The starting design was a 78-residue minibinder with two helices, and it could not be placed reliably anywhere on its target, the Kluyveromyces protein KLLA0E24663p. Every structure and effect reported here was computed by modelling the interface, not measured.

Target sequence: MGNTKDLNQLRRKLPTVKTFSHDKIKTTIYVKSSSPYISVVKRTNRFLSNLHRRKSEYITLLGMGKAVFKTLSVAAHFNTMGDYKVDILTKTLDVLDEVFADDGKDEDGNEVSTEDRETELTKRTLSGVEVRISPV

Starting binder sequence: SDEEEHMEKILKPLLKAWKEIKERLKELEEEAEDDEDLAEDVAIVRQEAETMKNAINLFRSNLDKRKAAAAEEEEEED

Backbone model:
């Protein structure tokens, strides 16, 4: 899930501390602000089509920060169709940032390589919405 | 309460964005009076404004439902 990308310059953002169940992972769509609206709609349709095989389940759209509007816009689309129940909850997620905990210098004042730098986890909160969509 | 504060933090930027797009739409409609090539652009912006309005209304409706549910739960604890 997480990997050490260019995020190491910022220190990396780790996945949400909470662990989702396997079933929730298969029924949750994380809406990215960069994702095209129509792509999210198509993926939601696909998830809803598969949901039929698992009666009484809902699918989830999770939209944090900049993705909130797009997430609500998709929710409104399905709500307007009339075939779906749409519930919206506010959501707060803890985001763990791995940040440098040293000054980047050794005892002699030389720069320390990134691999040798000490890091620590810091916690911040991010607000957003969780949208639950199920057949009527 | 903390949940109400979070809801207001989400709703306020949406309302601001909606006002901005309505203002942009008004300006674009005025420009389109003299430029028929802008008709498609007007339609696109008008649809975006309508989508934003629908999203805001849906969020408010769900907020009201959650407030009502919370009030009922509080009564049951007593």
């Amino acid at each position: 899930m997480g990997n050490t990308k260019d995020l190491n310059q910022l220190r990396r953002k780790l996945p949400t501390v909470k662990t989702f169940s396997h079933d929730k992972i298969k029924t949750t769509i994380y809406v990215k602000s960069s994702s095209p609206y129509i792509s999210v709609v198509k993926r939601t349709n696909r998830f809803l089509s598969n949901l039929h095989r698992r009666k009484s389940e809902y699918i989830t759209l999770l939209g944090m920060g900049k993705a909130v509007f797009k997430t609500l816009s998709v929710a409104a689309h399905f709500n307007t169709m009339g075939d779906y129940k749409v519930d919206i909850l506010t959501k707060t997620l803890d985001v763990l940032d791995e940040v440098f905990a040293d000054d980047g210098k050794d005892e002699d004042g030389n720069e320390v390589s990134t691999e040798d730098r000490e890091t620590e986890l810091t916690k911040r909160t991010l607000s957003g919405v969780e949208v639950r969509i199920s057949p009527v | 309460s903390d949940e109400e504060e979070h809801m207001e933090k989400i709703l306020k930027p949406l309302l601001k964005a909606w006002k901005e797009i309505k203002e942009r739409l008004k300006e674009l409609e005025e420009e389109a009076e003299d430029d028929e090539d802008l008709a498609e652009d007007v339609a696109i912006v008008r649809q975006e404004a309508e989508t934003m309005k629908n999203a805001i209304n849906l969020f408010r409706s769900n907020l009201d439902k959650r407030k009502a549910a919370a009030a009922e739960e509080e009564e049951e604890e007593d």

The first mutant combined Leu58Phe, Phe59Asn and Asn62Trp in the binder's second helix, where no contacts could yet be assigned. It was expected to be a weaker binder, so the starting design remained the parent sequence. Its placement was also uncertain, leaving no contacts to explain the result.

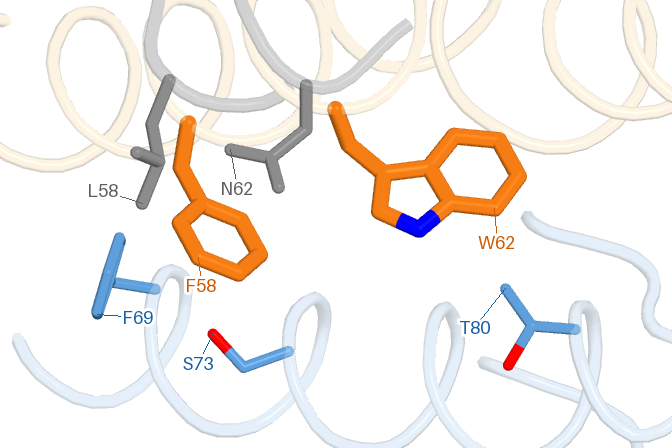
Leu58Phe and Asn62Trp near target Phe69, Ser73 and Thr80, with the parent overlaid on the mutant, old side chains in gray, new ones in orange and target residues in blue. Here and below, any dashes link polar atoms that lie close in one sampled model; only those that persist from model to model count as bonds in the text.

Glu3Lys in the first helix was tried with Met52Ile and Arg66Leu in the second, again with no known partners. Predicted binding weakened, and the mutant, which found no definite site, was dropped.

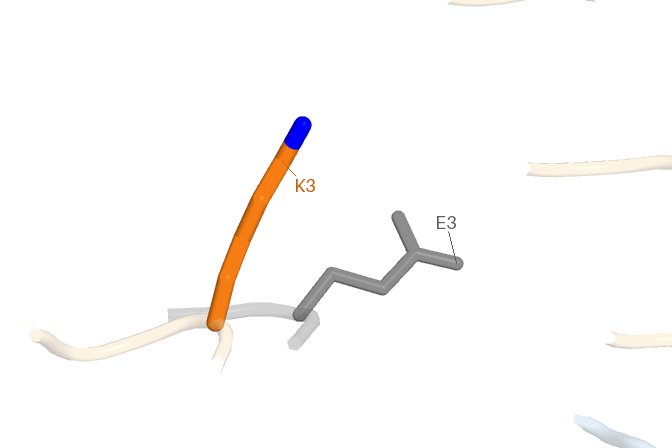
Glu3Lys, with the parent overlaid on the mutant.

Met52Arg was then made alone. This mutant was expected to be a stronger binder and became the parent sequence. It settled onto the target with Arg52 against target Phe69. Arginine may suit this spot because it can lie along an aromatic ring while keeping its charged tip solvated.

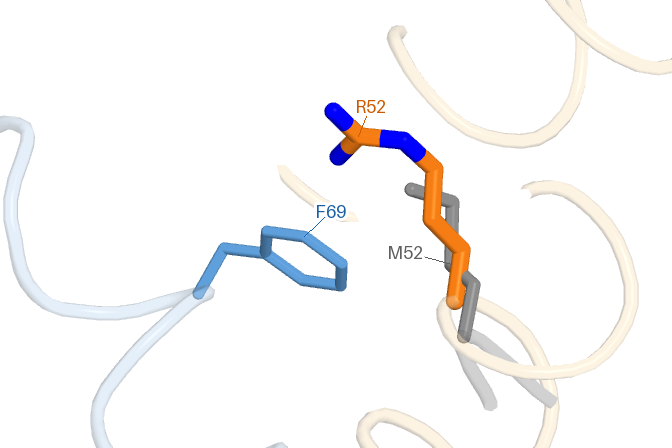
Met52Arg beside target Phe69.

Thr51Met and Asn54Asp changed second-helix residues that rested on target Phe69 and grazed target Ala76, respectively. The prediction was for a stronger binder, and both mutations were kept. Met51 reached target Tyr37 as well as Phe69, while Asp54 stayed marginal. A longer nonpolar side chain spanning two rings was a plausible cause, although neither mutation was isolated and binder Met7 lost contact with target Thr90.

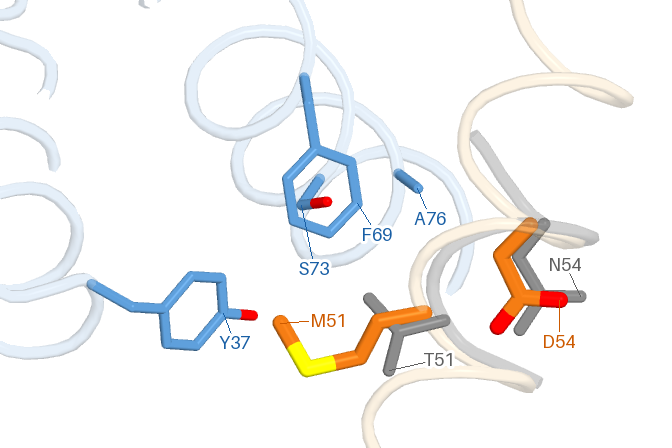
Thr51Met and Asn54Asp with target Tyr37, Phe69, Ser73 and Ala76.

His6Arg, Ile10Met and Arg66Lys followed. In the first helix, His6 had touched target Thr90 and hydrogen-bonded to Thr92, and Ile10 had lain against target Thr90, Gly128 and Val129. Arg66 had only brushed target Ile88 and Leu89. Expected to bind more strongly, this mutant became the parent sequence. Arg6 hydrogen-bonded to target Thr90, Met10 exchanged Thr90 for target Val68, and Lys66 formed a salt bridge with target Asp87 and a hydrogen bond to the Ile88 backbone. Binder Glu3 also engaged Thr90. These polar links along the target strand may have outweighed the packing lost by binder Leu14 and Phe59.

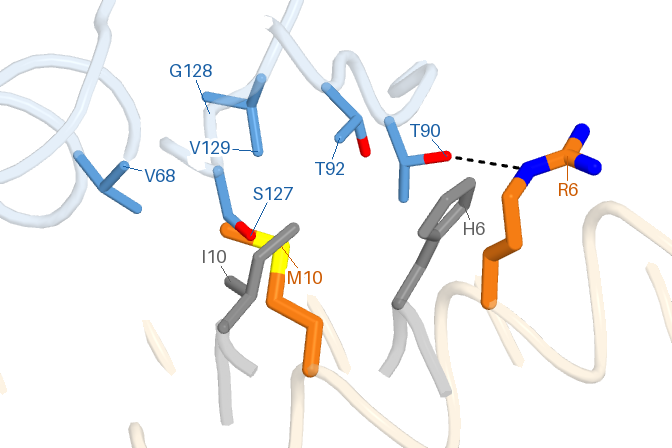
Ile10Met and His6Arg with target Val68, Thr90, Thr92, Gly128 and Val129.

Met10Ala, Leu14Glu and Ala55Asp altered a nonpolar face. Met10 had covered target Val68, Gly128 and Val129, Leu14 had met target Phe69, and Ala55 had met Phe69 and Leu72. A far weaker binder was predicted, and the mutations were discarded. The mutant had no reliable placement, probably because it removed packing and pressed two carboxylates against a hydrophobic surface.

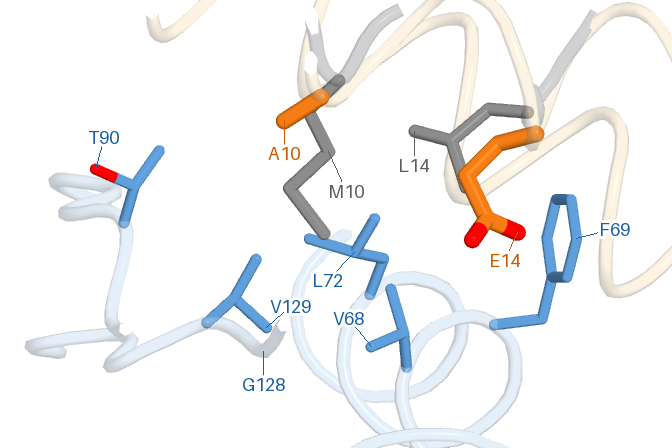
Leu14Glu and Met10Ala overlaid on the parent complex near target Val68, Phe69, Gly128 and Val129.

Ser1Asn changed the binder's N-terminal residue, which had no persistent target contact. Expected binding was essentially unchanged, and Ser1 was retained. The asparagine likewise found no partner.

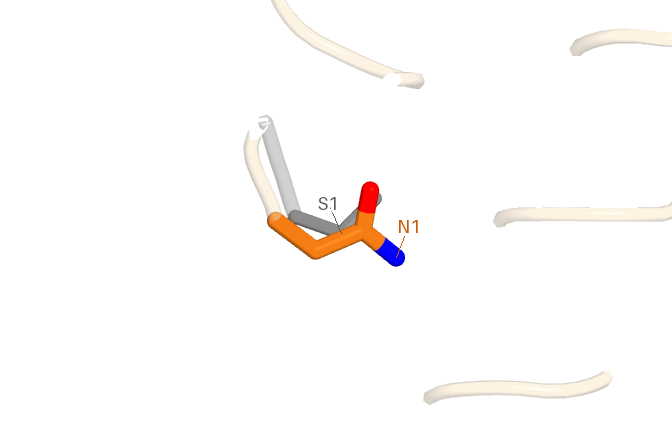
Ser1Asn at the binder's N terminus.

Ala17Gly, Ser61Gln and Lys65Arg came next. Of the old residues, only Ala17 had consistently touched the target, at Phe69. The mutant was expected to be a stronger binder, and all three mutations were carried forward. Arg65 hydrogen-bonded to the backbone of target Val86 and Gln61 grazed target Asn79, while Gly17 kept little contact with Phe69 and binder Ala55 lost its own. The added bond to the strand may have compensated, but the contributions could not be separated.

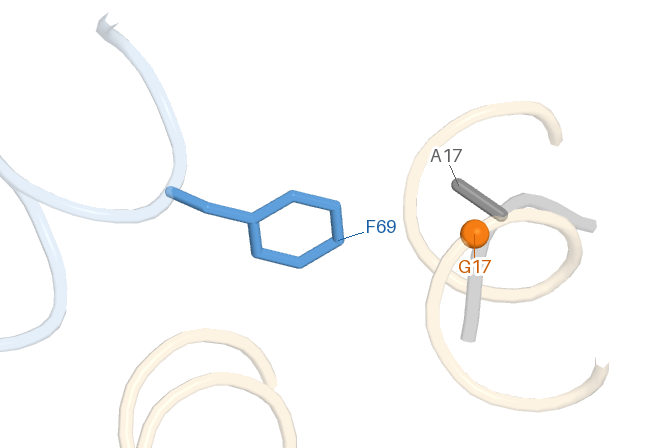
Ala17Gly beside target Phe69.

Leu15Glu, Glu31Leu and Glu72Ile involved helical binder positions with no lasting target contact. Modelled binding was weaker, and the parent sequence stood. The new residues also stayed off the target. Elsewhere, binder Met10 and Leu14 gained contacts and Glu3 lost target Leu89, shifts that did not clearly explain the decline.

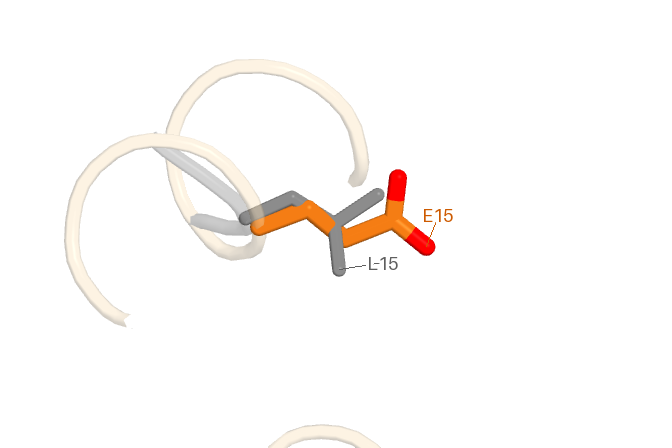
Leu15Glu in the binder's first helix.

Glu33Pro replaced another first-helix residue outside the interface. The result was expected to be a weaker binder and was not kept. No contacts changed, but proline lacks a backbone amide hydrogen and may have disturbed the helix here.

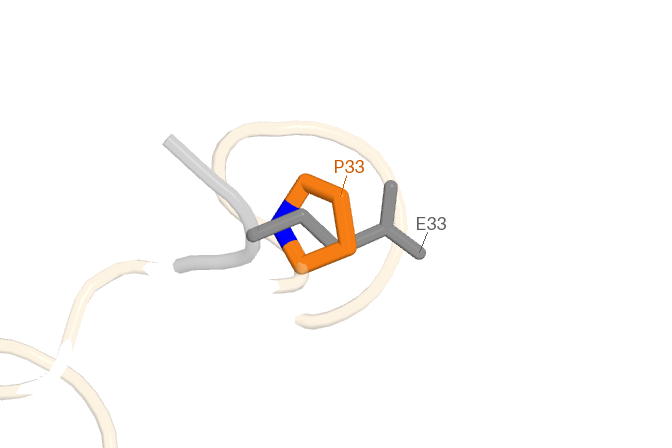
Glu33Pro in the binder's first helix.

Arg52Phe, Ala55Ile and Leu58Arg were made together. Arg52 had lain on target Phe69 and Ala55 on target Leu72, while Leu58 had nestled among target Ala75, Ala76, Asn79, Val86 and Ile88. Predicted binding fell sharply, and the mutant was rejected. It no longer docked in a defined way. Burying a charge in the largely nonpolar pocket between target helix and strand was a likely cause, though crowding at position 55 or the loss of Arg52 could have contributed.

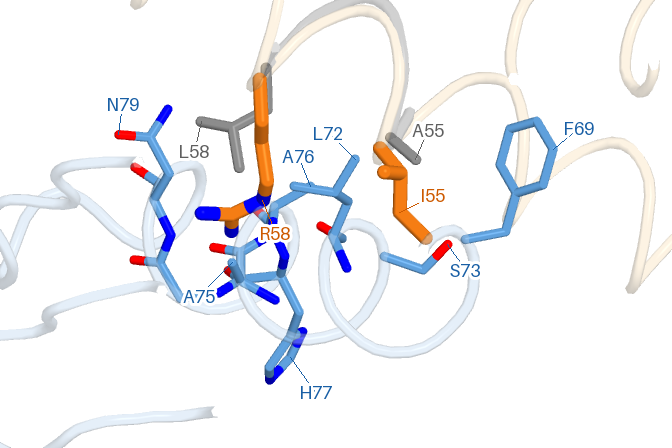
Leu58Arg and Ala55Ile overlaid on the parent complex near target Phe69, Leu72, Ala75, Ala76 and Asn79.

Trp18Leu and Asp37Glu replaced a tryptophan that skimmed target Phe69 and an aspartate with no regular partner. This mutant was expected to bind more weakly and was set aside. Leu18 still skimmed Phe69, Glu37 stayed free, and binder Glu3 lost target Leu89, so the contacts offered little explanation.

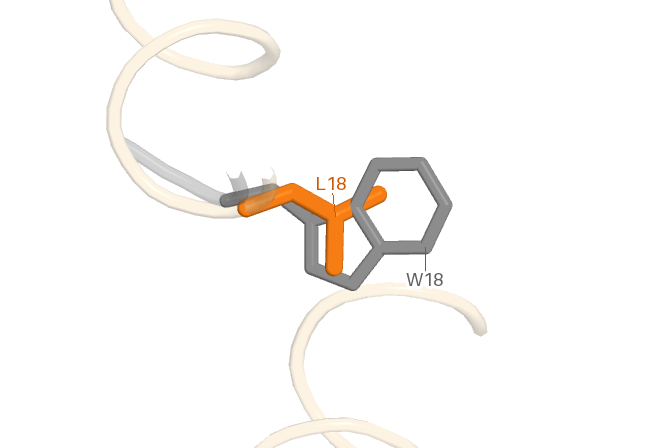
Trp18Leu in the binder's first helix.

Among Lys12Pro, Met51Ser and Ala69Glu, only position 51 was at the interface, where the methionine by then lay against target Tyr37 and Ser73. The mutant was expected to bind about as well as the parent sequence, which was retained. Ser51 preserved a hydrogen bond from its backbone to Ser73 but gave up the packing, and binder Met10 shifted from target Val68 and Gly128 to Thr90. In this combination, the Met51 side chain appeared dispensable and a helical proline was tolerated.

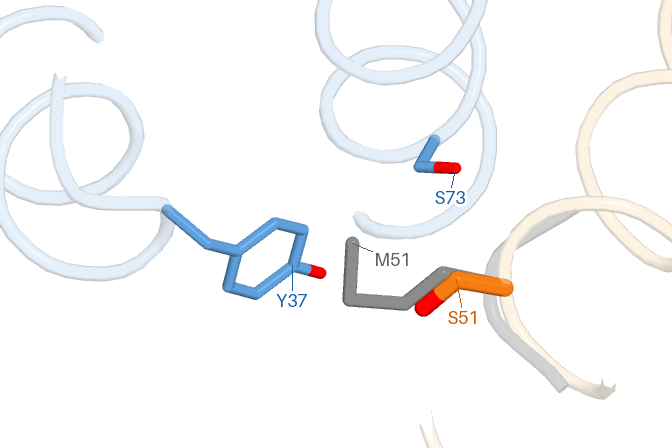
Met51Ser with target Tyr37 and Ser73.

Asn62Lys changed a second-helix residue that hydrogen-bonded to the backbones of target Val86 and Ile88 and sat against Asp87 and Ile88. A weaker binder was predicted, so Asn62 stayed. Lysine kept the bond to Val86 but lost the one to Ile88, and it formed no salt bridge with Asp87. Binder Glu3, Met7 and Leu58 also lost contacts with this strand. The asparagine amide can both donate and accept hydrogen bonds, which probably matched the exposed backbone better than lysine, a donor only.

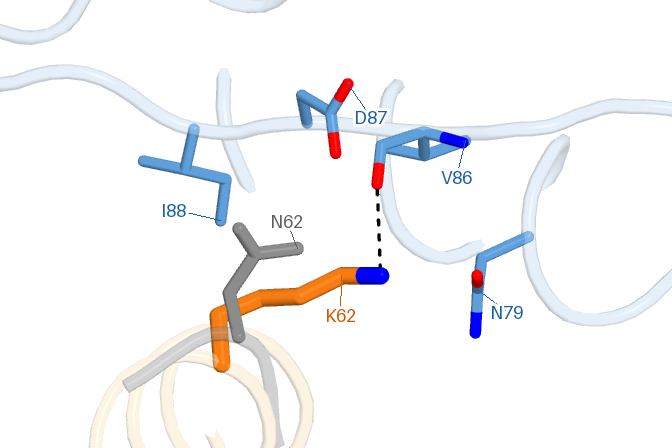
Asn62Lys with target Asn79, Val86, Asp87 and Ile88.

Glu3Phe was combined with Asp54Asn and Phe59Met. Glu3 had touched target Leu89 and hydrogen-bonded to both the backbone and side chain of Thr90. Asp54 had grazed target Ala76, and Phe59 had rested on target Leu72 and Ile88. The mutant was expected to be a much weaker binder and was dropped. Asn54 and Met59 kept the same partners, but Phe3 merely leaned on Thr90, and the hydrogen bonds from binder Arg6 and Met51 disappeared. Loss of the polar network around Thr90 seemed the likeliest reason.

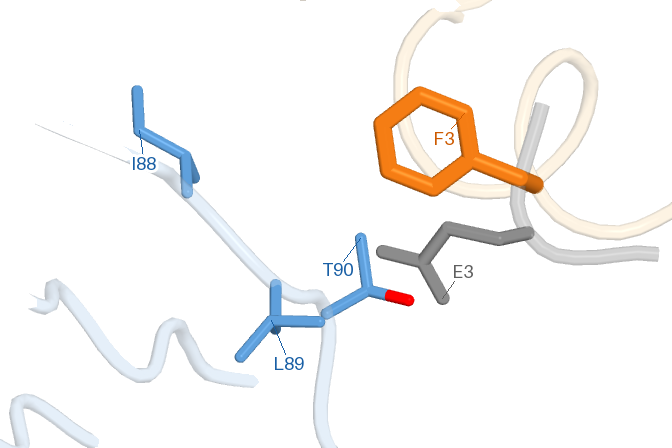
Glu3Phe with target Ile88, Leu89 and Thr90.

Glu3Tyr, Arg52Ser and Gln61Ser replaced the glutamate bonded to target Thr90, the arginine on target Phe69 and a glutamine just reaching target Asn79. Modelled binding was far weaker, and none was adopted. The binder's position became uncertain, perhaps because both helices lost an anchor at once.

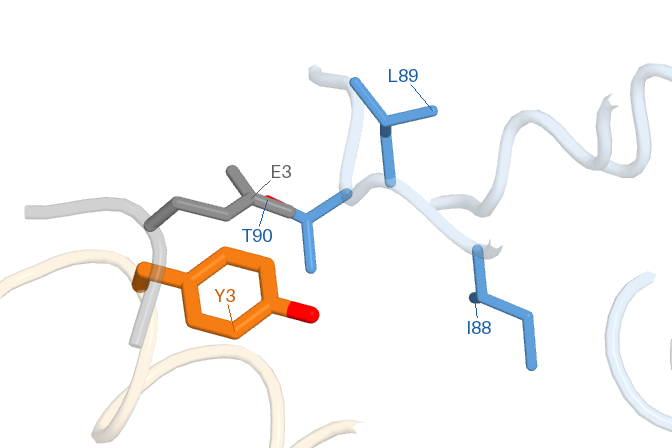
Glu3Tyr with target Ile88, Leu89 and Thr90.

Met7His, Arg52Lys and Ala55Leu altered the residues lying on target Ile88 and Thr90, on Phe69 and on Leu72, respectively. This mutant was expected to be a far weaker binder, leaving the parent sequence in place. His7 scarcely reached Ile88, Lys52 left Phe69, and binder Glu3 and Met10 lost packing. Leu55 spread over target Phe69, Leu72 and Ala76, and binder Asp54 and Arg65 gained contacts. The larger residue at 55 may have shifted the binder, although the losses at 7 and 52 could equally have been responsible.

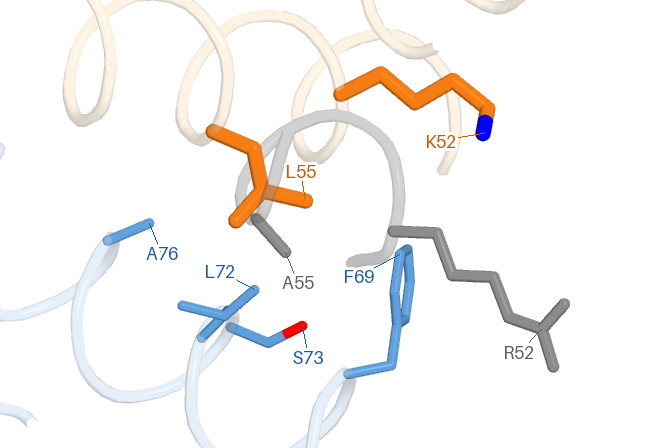
Ala55Leu and Arg52Lys with target Phe69, Leu72, Ser73 and Ala76.

The best design carried His6Arg, Ile10Met, Ala17Gly, Thr51Met, Met52Arg, Asn54Asp, Ser61Gln, Lys65Arg and Arg66Lys. It had a confidently modelled interface and was expected to be a far stronger binder than the starting design.

Final binder sequence: SDEEERMEKMLKPLLKGWKEIKERLKELEEEAEDDEDLAEDVAIVRQEAEMRKDAINLFRQNLDRKKAAAAEEEEEED

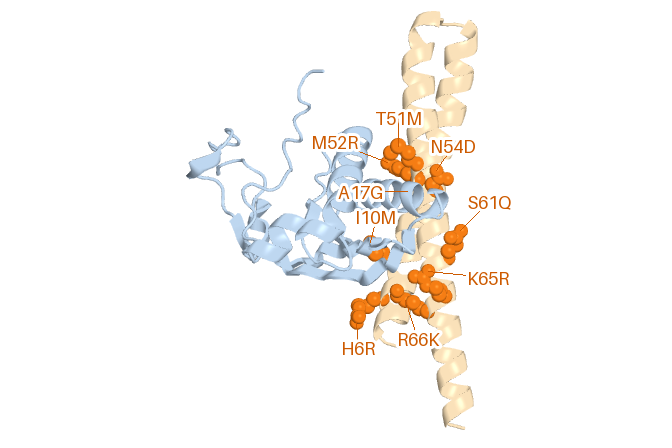
The final complex, with the target in pale blue, the binder in pale orange and side chains that differ from the start as orange spheres.

Overall, the predictions favored a nonpolar face against the target helix from Val68 to Asn79, bordered by polar groups along the strand from Val86 to Thr90. On the binder, Met7, Met10, Leu14, Ala55, Ile56, Leu58 and Phe59 formed that face, while Glu3 and Arg6 bonded to target Thr90, and Asn62, Arg65 and Lys66 held the strand's backbone and target Asp87. Single mutations gave the clearest support to arginine at 52, beside target Phe69, and to a short amide at 62, and they argued against proline at 33. Evidence from combined mutations was less specific, but it disfavored charges at 14, 55 or 58, bulk at 55, and aromatic rings in place of the hydrogen-bonding glutamate at 3.